# Nanobody mutations against carboxymuconolactone decarboxylase

Target, carboxymuconolactone decarboxylase: MEKDRYERGRSLLMDINANNAEKLVESLKDVAPDMHRYVFEFAYGDIYSRPGLDVKTRELATVAALTAMGHLPQLKSHIDAALNTGWTKEEIVEVIMQMAVYAGFPAALNALSAADEVFKRRQ

Starting nanobody (numbered sequentially, as is the target): QVQLQESGGGLVQAGGSLRLSCAASGNTNNIFRMGWYRQAPGKEREFVAGIGFRRTDYADSVKGRFTISRDNAKNTVYLQMNSLKPEDTAVYYCAALNYSGDVLYWGQGTQVTVSS

The two are predicted to dock like this:
Amino acid sequence: MEKDRYERGRSLLMDINANNAEKLVESLKDVAPDMHRYVFEFAYGDIYSRPGLDVKTRELATVAALTAMGHLPQLKSHIDAALNTGWTKEEIVEVIMQMAVYAGFPAALNALSAADEVFKRRQ
Amino acid sequence: QVQLQESGGGLVQAGGSLRLSCAASGNTNNIFRMGWYRQAPGKEREFVAGIGFRRTDYADSVKGRFTISRDNAKNTVYLQMNSLKPEDTAVYYCAALNYSGDVLYWGQGTQVTVSS
């Protein structure tokens, strides 16, 4: 029997970023207890689970997008996931630096600072 | 399509060790987990160990004795089998799975025989 989209997305996220999956649920349990469900179902169960692109590559694209948009808390979470799926620290830095071309130096510099926090925490 | 190639099986005395390898080739975009199953004569194929990018799972009968690991760069999974028992005798199959839990691809199997 095929797992439903909630369980598929939860399983994927637990595999690549369990601590952040747990934090998402806990942090919203009082204010929006169902919100994590849409993240598990749509982002991970529906989009990330599509076979047209592998999860490792999707994580690097996500790091690029979040760098450009300046969503630093989510960027830190996805840098963790990028490392967990096999990107090196050096490769992640290269992608963040590349975003200065498109989103400017303030976005890239903020993102480099966020990446450094993640790298130091994982030492 | 994906091809799974096992290696490392053989004959070993009880208490000994073996290391199985499984290399995946082809288009692996929809493979998120890999694992090992085994089938002893006259029995159903049973789960042994599985690994995603980070999470591992083991059958209770092998916990503490077997270790699954993965080389993310090579799409290769390994099963280190220590403290082998005659009851571990089986054909060991590599499997590739999606996150829905379906086995998408099976290897051909490799025989592990543990003699007393």

All structures and binding effects here are computed estimates that only experiments could confirm.

## Trial 1

Problem: What does D102G, in the binder's CDR3 loop, do to the starting design?

Solution: It is expected to hurt, and the model cannot place the variant reliably. Asp102 only grazes target Met1, so contacts do not explain this. Glycine may make the loop too flexible.

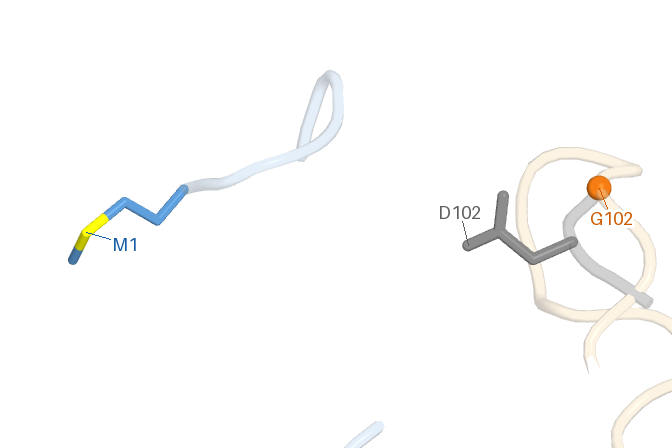
D102G near target Met1, with the old side chain gray, the new one orange and target residues blue. These views use one predicted model apiece and draw its polar contacts as dashes; the text counts only contacts that most of the models share.

## Trial 2

Problem: How does F53S/S100Q, spanning CDR2 and CDR3, fare?

Solution: It ranks worse, with no dependable binding position. Binder Phe53 packs against target Asp15, Ile16, Val55 and Thr85, a partly hydrophobic patch that serine is probably too small to cover. Ser100 only brushes target Lys3 and Arg8, but either mutation could contribute.

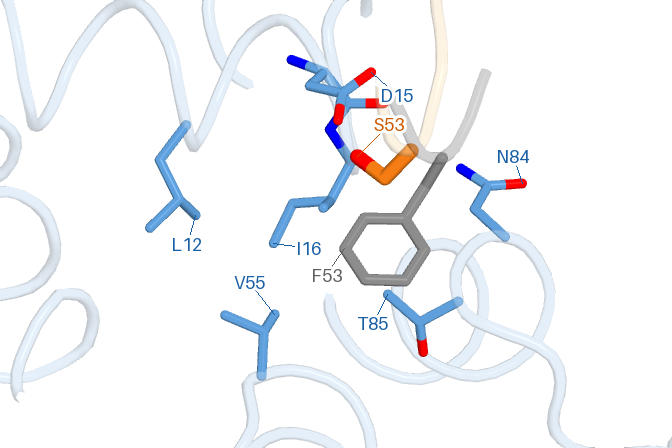
F53S overlaid on the earlier pose, near target Asp15, Ile16, Val55 and Thr85.

## Trial 3

Problem: What if G52N/S100N puts asparagine in both loops?

Solution: Predicted affinity is lower, and the arrangement is uncertain. Binder Gly52 lies at the edge of target Asp15, and Ser100 has only glancing contacts. Asparagine might crowd position 52, though the two effects cannot be separated.

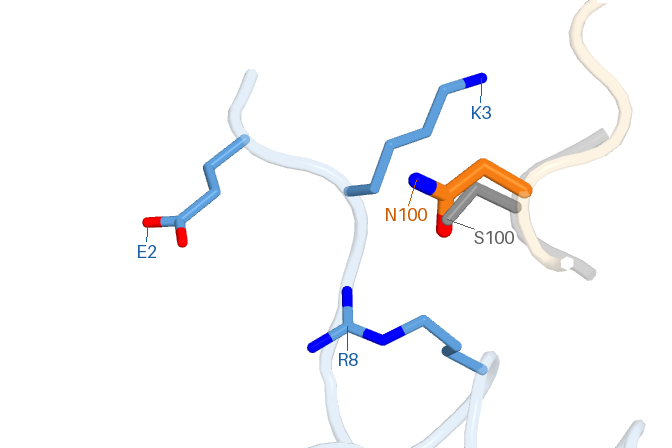
S100N near target Glu2, Lys3 and Arg8.

## Trial 4

Problem: Can F53L/Y99S stand in for aromatic rings in CDR2 and CDR3?

Solution: The variant is expected to be a weaker binder and has no clear pose. Binder Tyr99 rests on target Ser11, Leu12 and Asp15 and hydrogen-bonds to Asp15. Serine probably falls short of these, while leucine lacks the flat face of Phe53.

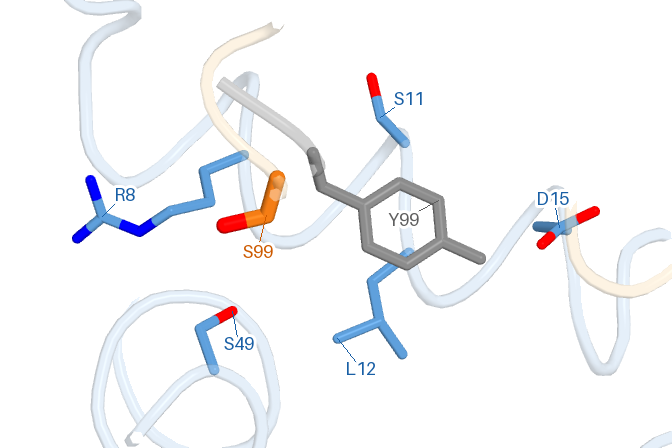
Y99S overlaid on the earlier pose, near target Ser11, Leu12 and Asp15.

## Trial 5

Problem: How does CDR2 respond to G52P/R54H?

Solution: The design ranks worse and cannot be positioned with confidence. Binder Arg54 packs on target Asn84 and makes a backbone hydrogen bond to Asp15. Proline could distort that backbone, or histidine could fit poorly.

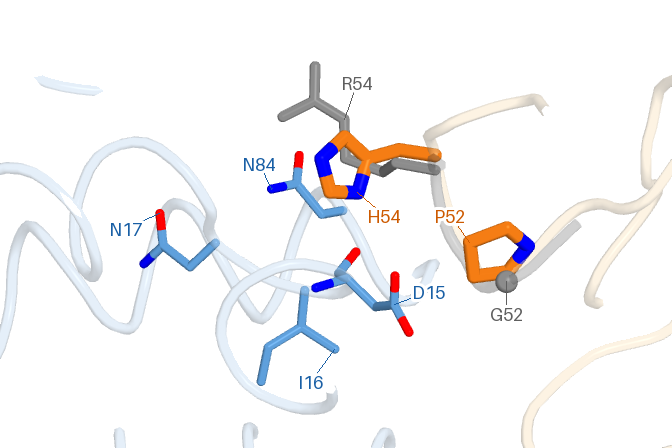
G52P/R54H near target Asp15, Ile16 and Asn84.

## Trial 6

Problem: What comes of adding charges to CDR1 and CDR3 with N29R/Y99D?

Solution: The pair is expected to hurt, leaving the binding mode unresolved. Binder Asn29 sits against target Leu53, where arginine may be too bulky. Aspartate at 99 would replace a hydrogen bond to target Asp15 with possible repulsion.

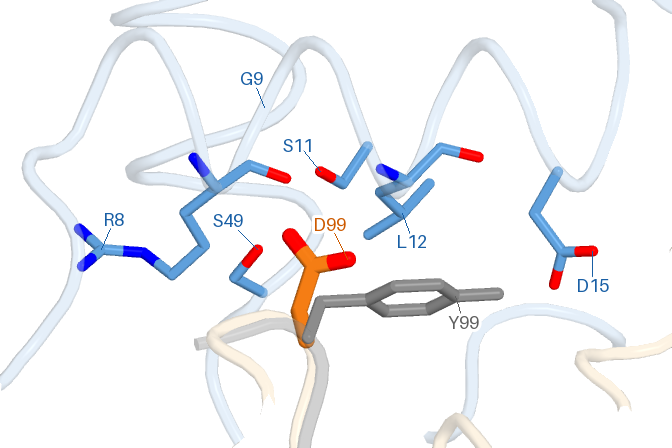
Y99D overlaid on the earlier pose, near target Arg8, Leu12 and Asp15.

## Trial 7

Problem: What happens when F32Y/Y99H changes rings in CDR1 and CDR3?

Solution: Predicted affinity is much higher, and this becomes the working design. Where binder Phe32 touches target Val55, Tyr32 packs on Leu12 and Asp15 and hydrogen-bonds to Asp15. His99 leaves Asp15 and lies against target Arg8, Leu12 and Ser49. The rings seem to redistribute their jobs, so neither gets sole credit.

Elsewhere, binder Asn29 gains packing on target Gly52, and framework Asn72 hydrogen-bonds to the backbone of target Asn84. Binder Phe53 stops packing on Asp15, and Arg55 nears the like-charged target Arg10.

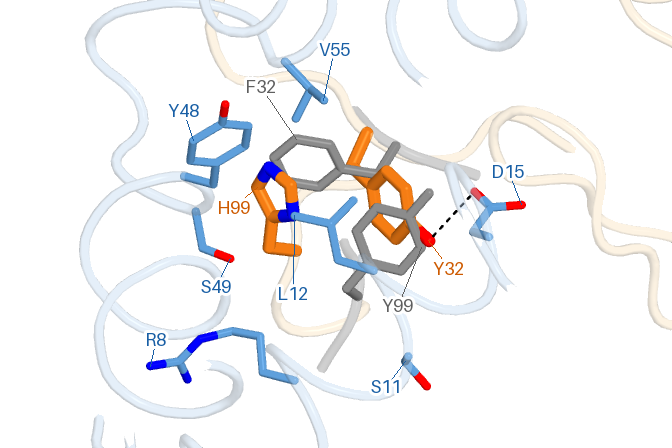
F32Y/Y99H near target Arg8, Leu12, Asp15, Ser49 and Val55.

## Trial 8

Problem: How do the larger CDR1 side chains of N29H/N30W compare with the working design?

Solution: They rank far worse, without a trustworthy pose. Binder Asn29 hydrogen-bonds to the backbone of target Gly52 and packs on Gly52 and Leu53, while Asn30 rests on target Pro51. The rings may disrupt this close fit.

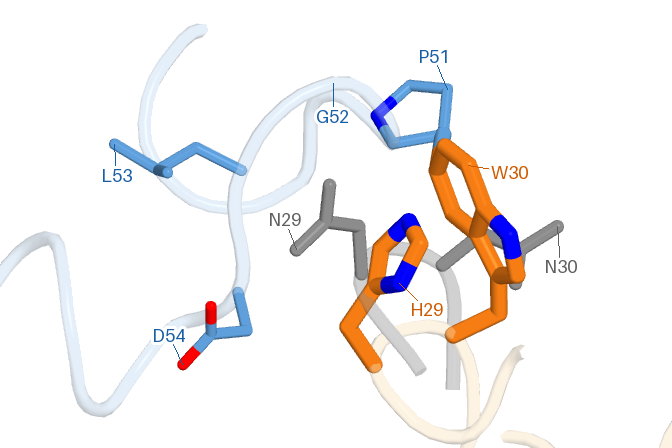
N29H/N30W near target Pro51, Gly52 and Leu53.

## Trial 9

Problem: What does adding a hydroxyl with F53Y do?

Solution: It is expected to hurt. Binder Tyr53 keeps the backbone hydrogen bond to target Asp15 and the packing on Ile16, Val55 and Thr85, so the contacts offer no explanation. The hydroxyl may shed water without finding a partner.

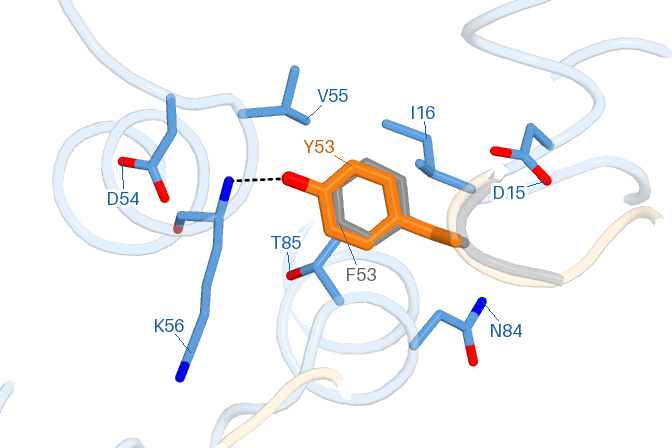
F53Y near target Asp15, Ile16, Val55 and Thr85.

## Trial 10

Problem: What is the effect of R55T in CDR2?

Solution: Predicted affinity is lower. Binder Thr55 keeps the backbone bond to target Asp15, adds side-chain hydrogen bonding there and avoids the like charge of Arg10. However, it loses arginine's packing on target Met14, which may offset those gains.

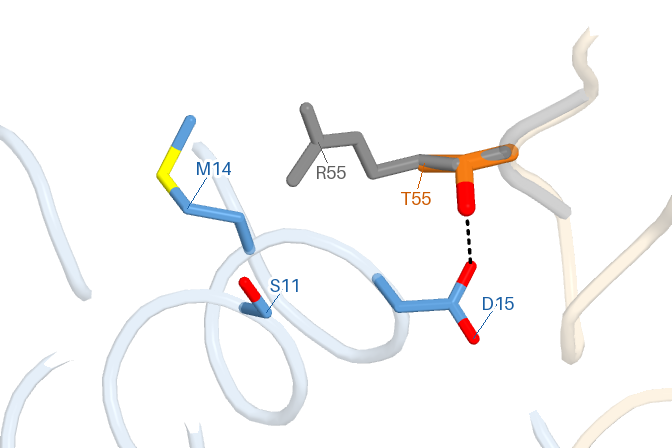
R55T near target Ser11, Met14 and Asp15.

## Trial 11

Problem: How does N29L/F53R fare?

Solution: It is expected to be a much weaker binder, with no reliable placement. Leucine cannot make the side-chain hydrogen bond of Asn29, and Arg53 would bring charge to target Ile16 and Val55. Either could be responsible.

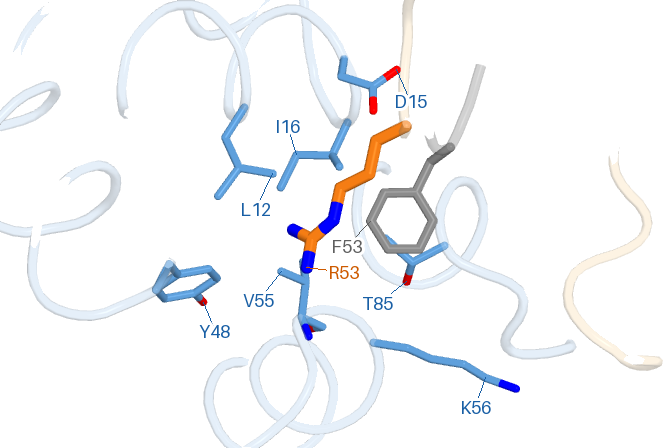
F53R overlaid on the earlier pose, near target Ile16, Val55 and Thr85.

## Trial 12

Problem: What does N29L do alone?

Solution: It ranks far worse and again has no clear pose, so the previous result says little about Arg53. Leucine is close to asparagine in size, which suggests that the polar amide and its bond to the target's Gly52 backbone matter.

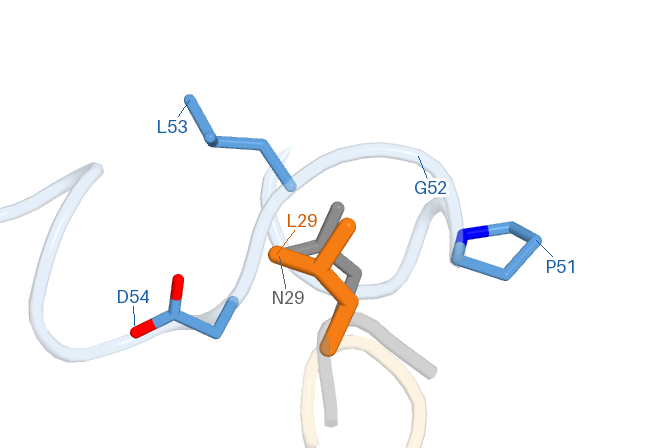
N29L near target Pro51, Gly52 and Leu53.

## Trial 13

Problem: What follows from placing an acid in CDR3 with S100D?

Solution: It is expected to help and joins F32Y/Y99H in the working design. Binder Ser100 merely skims target Lys3, whereas Asp100 forms a salt bridge with target Arg8. That charge pairing probably accounts for the gain.

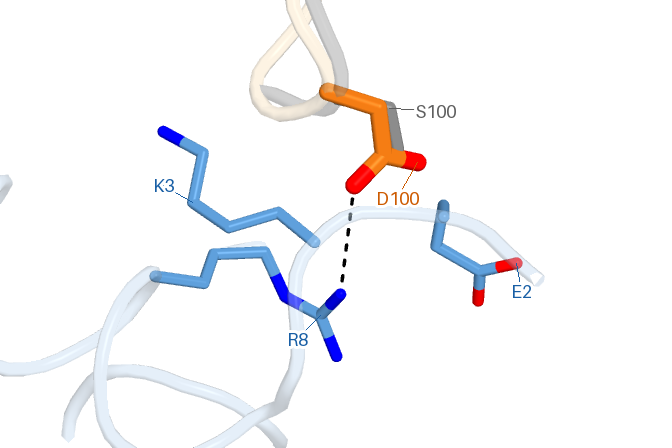
S100D near target Glu2, Lys3 and Arg8.

## Trial 14

Problem: How does R55T behave with Asp100 present?

Solution: It ranks about the same, so Arg55 stays. Threonine again trades packing on target Met14 for hydrogen bonding to Asp15, and this time binder Phe53 regains packing on Asp15. That may even out the trade.

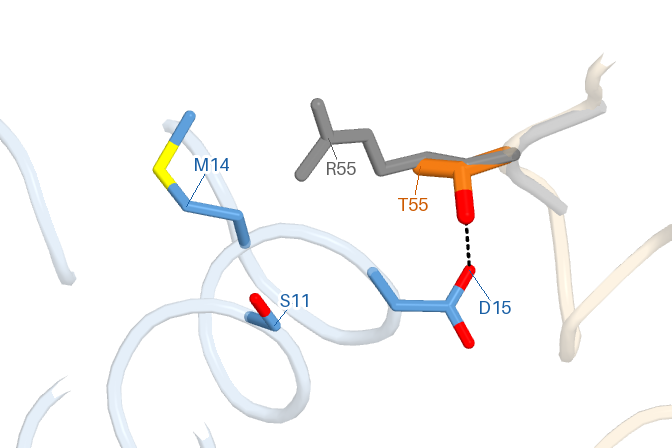
R55T beside target Ser11, Met14 and Asp15.

## Trial 15

Problem: What does N29S/R54L do across CDR1 and CDR2?

Solution: Predicted affinity is lower. Binder Ser29 still touches target Leu53 but leaves Gly52, hydrogen-bonding to the Pro51 backbone instead. Leu54 keeps arginine's contacts with target Asp15 and Asn84. The visible change is at 29, though losing the charge at 54 could also matter.

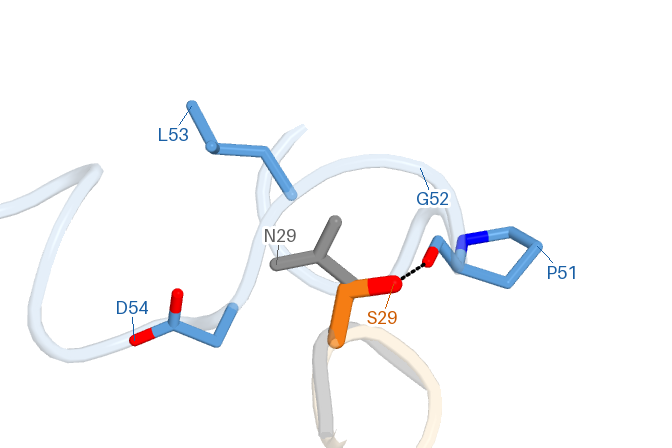
N29S near target Pro51, Gly52 and Leu53.

## Trial 16

Problem: How does the design respond to R55A/H99D?

Solution: It ranks far worse, and its position on the target is uncertain. Alanine is unlikely to reach target Met14. Aspartate might attract target Arg8, but lacks the ring that His99 lays against Leu12. Their separate costs are unknown.

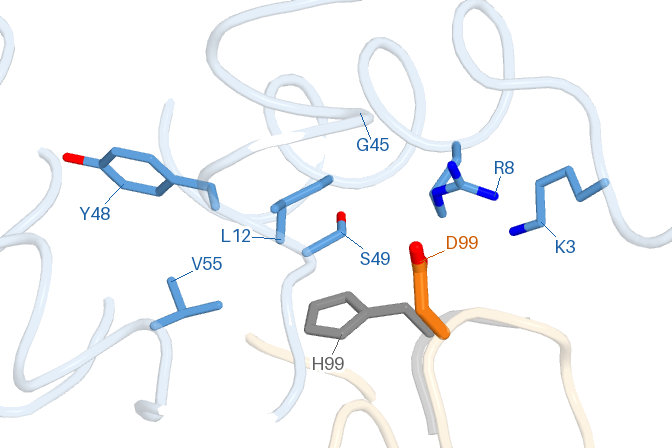
H99D overlaid on the earlier pose, near target Arg8, Leu12 and Ser49.

## Trial 17

Problem: What if Y32F/H99Y restores the original rings?

Solution: The variant is expected to be a much weaker binder. Phe32 returns to target Val55, giving up Leu12 and the hydrogen bond to Asp15. Tyr99 keeps histidine's contacts and adds Val55, but makes no bond to Asp15. Binder Asn29 also loses packing on target Gly52. This supports the Tyr32/His99 pair without isolating either residue.

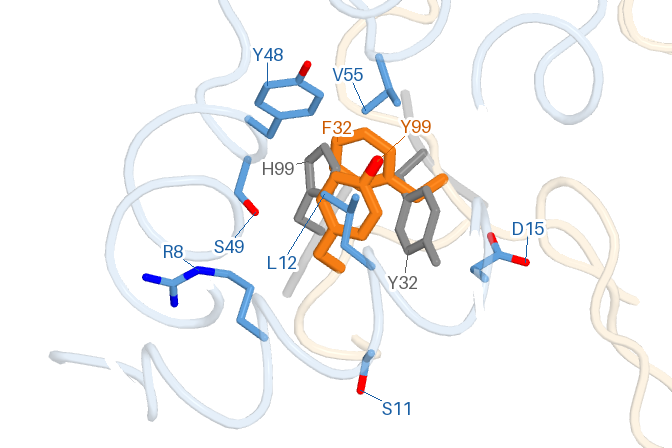
Y32F/H99Y near target Arg8, Leu12, Asp15 and Val55.

## Trial 18

Problem: Can R54A/R55K replace the neighboring CDR2 arginines?

Solution: Predicted affinity is much lower. Both backbone hydrogen bonds to target Asp15 survive, but binder Ala54 loses target Asn84 and Lys55 loses target Met14. Backbone bonding apparently needs support from the side chains.

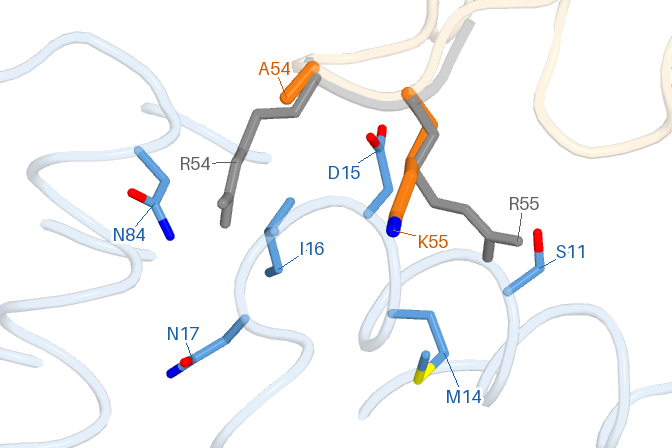
R54A/R55K near target Met14, Asp15 and Asn84.

## Trial 19

Problem: What do the CDR2 mutations F53Y/T56P do together?

Solution: They rank better and enter the working design. Binder Tyr53 keeps phenylalanine's contacts, adds packing on target Lys56 and hydrogen-bonds to that residue's backbone. Neither threonine nor proline at binder position 56 touches the target consistently.

Since F53Y alone ranks worse in trial 9, proline may shape the loop so that the hydroxyl finds a partner. This remains an inference: T56P is untested alone, and trial 9 also lacks Asp100.

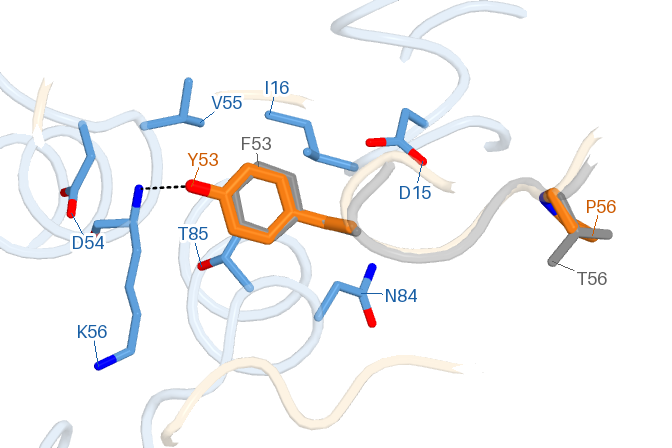
F53Y/T56P near target Ile16, Val55, Lys56 and Thr85.

## The resulting design

The best design carries F32Y/F53Y/T56P/Y99H/S100D. It ranks far better than the start, and its interface is predicted with confidence.

Its sequence is: QVQLQESGGGLVQAGGSLRLSCAASGNTNNIYRMGWYRQAPGKEREFVAGIGYRRPDYADSVKGRFTISRDNAKNTVYLQMNSLKPEDTAVYYCAALNHDGDVLYWGQGTQVTVSS

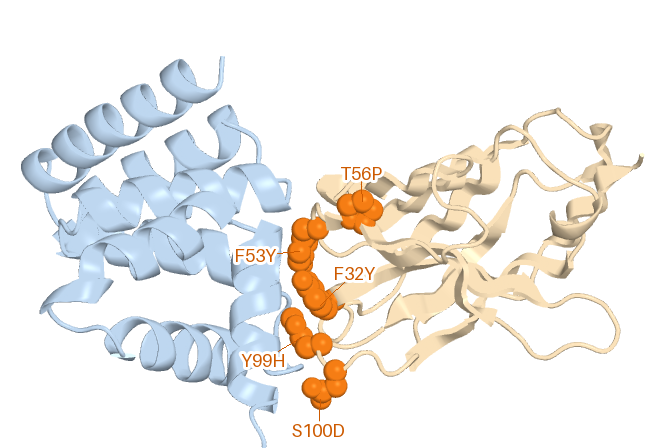
The final complex, with the target pale blue, the binder pale orange and side chains that differ from the start as orange spheres.

## What this target wants

The predictions favor a binder organized around target Asp15, with hydrogen bonds from Tyr32 and the backbone of positions 53 to 55. Tyr32 is favored together with His99, both packing on target Leu12. Next door, an aspartate at 100 pairs with target Arg8.

At binder position 53, they favor an aromatic ring over target Ile16, Val55 and Thr85, with tyrosine preferred in the design that also has Pro56 and Asp100. Arg54 and Arg55 supply packing on target Asn84 and Met14, although threonine at 55 ranks about equally once Asp100 is present. Compact, polar Asn29 and Asn30 suit the target loop from Pro51 to Leu53, and framework Asn72 adds a bond to the Asn84 backbone.

The clearest things to avoid are leucine at binder position 29, glycine at 102 and undoing the Tyr32/His99 pair. Paired mutations also argue, less directly, against bulky residues at 29 and 30, replacing Gly52, removing the rings at 53 or 99, and replacing both CDR2 arginines at once.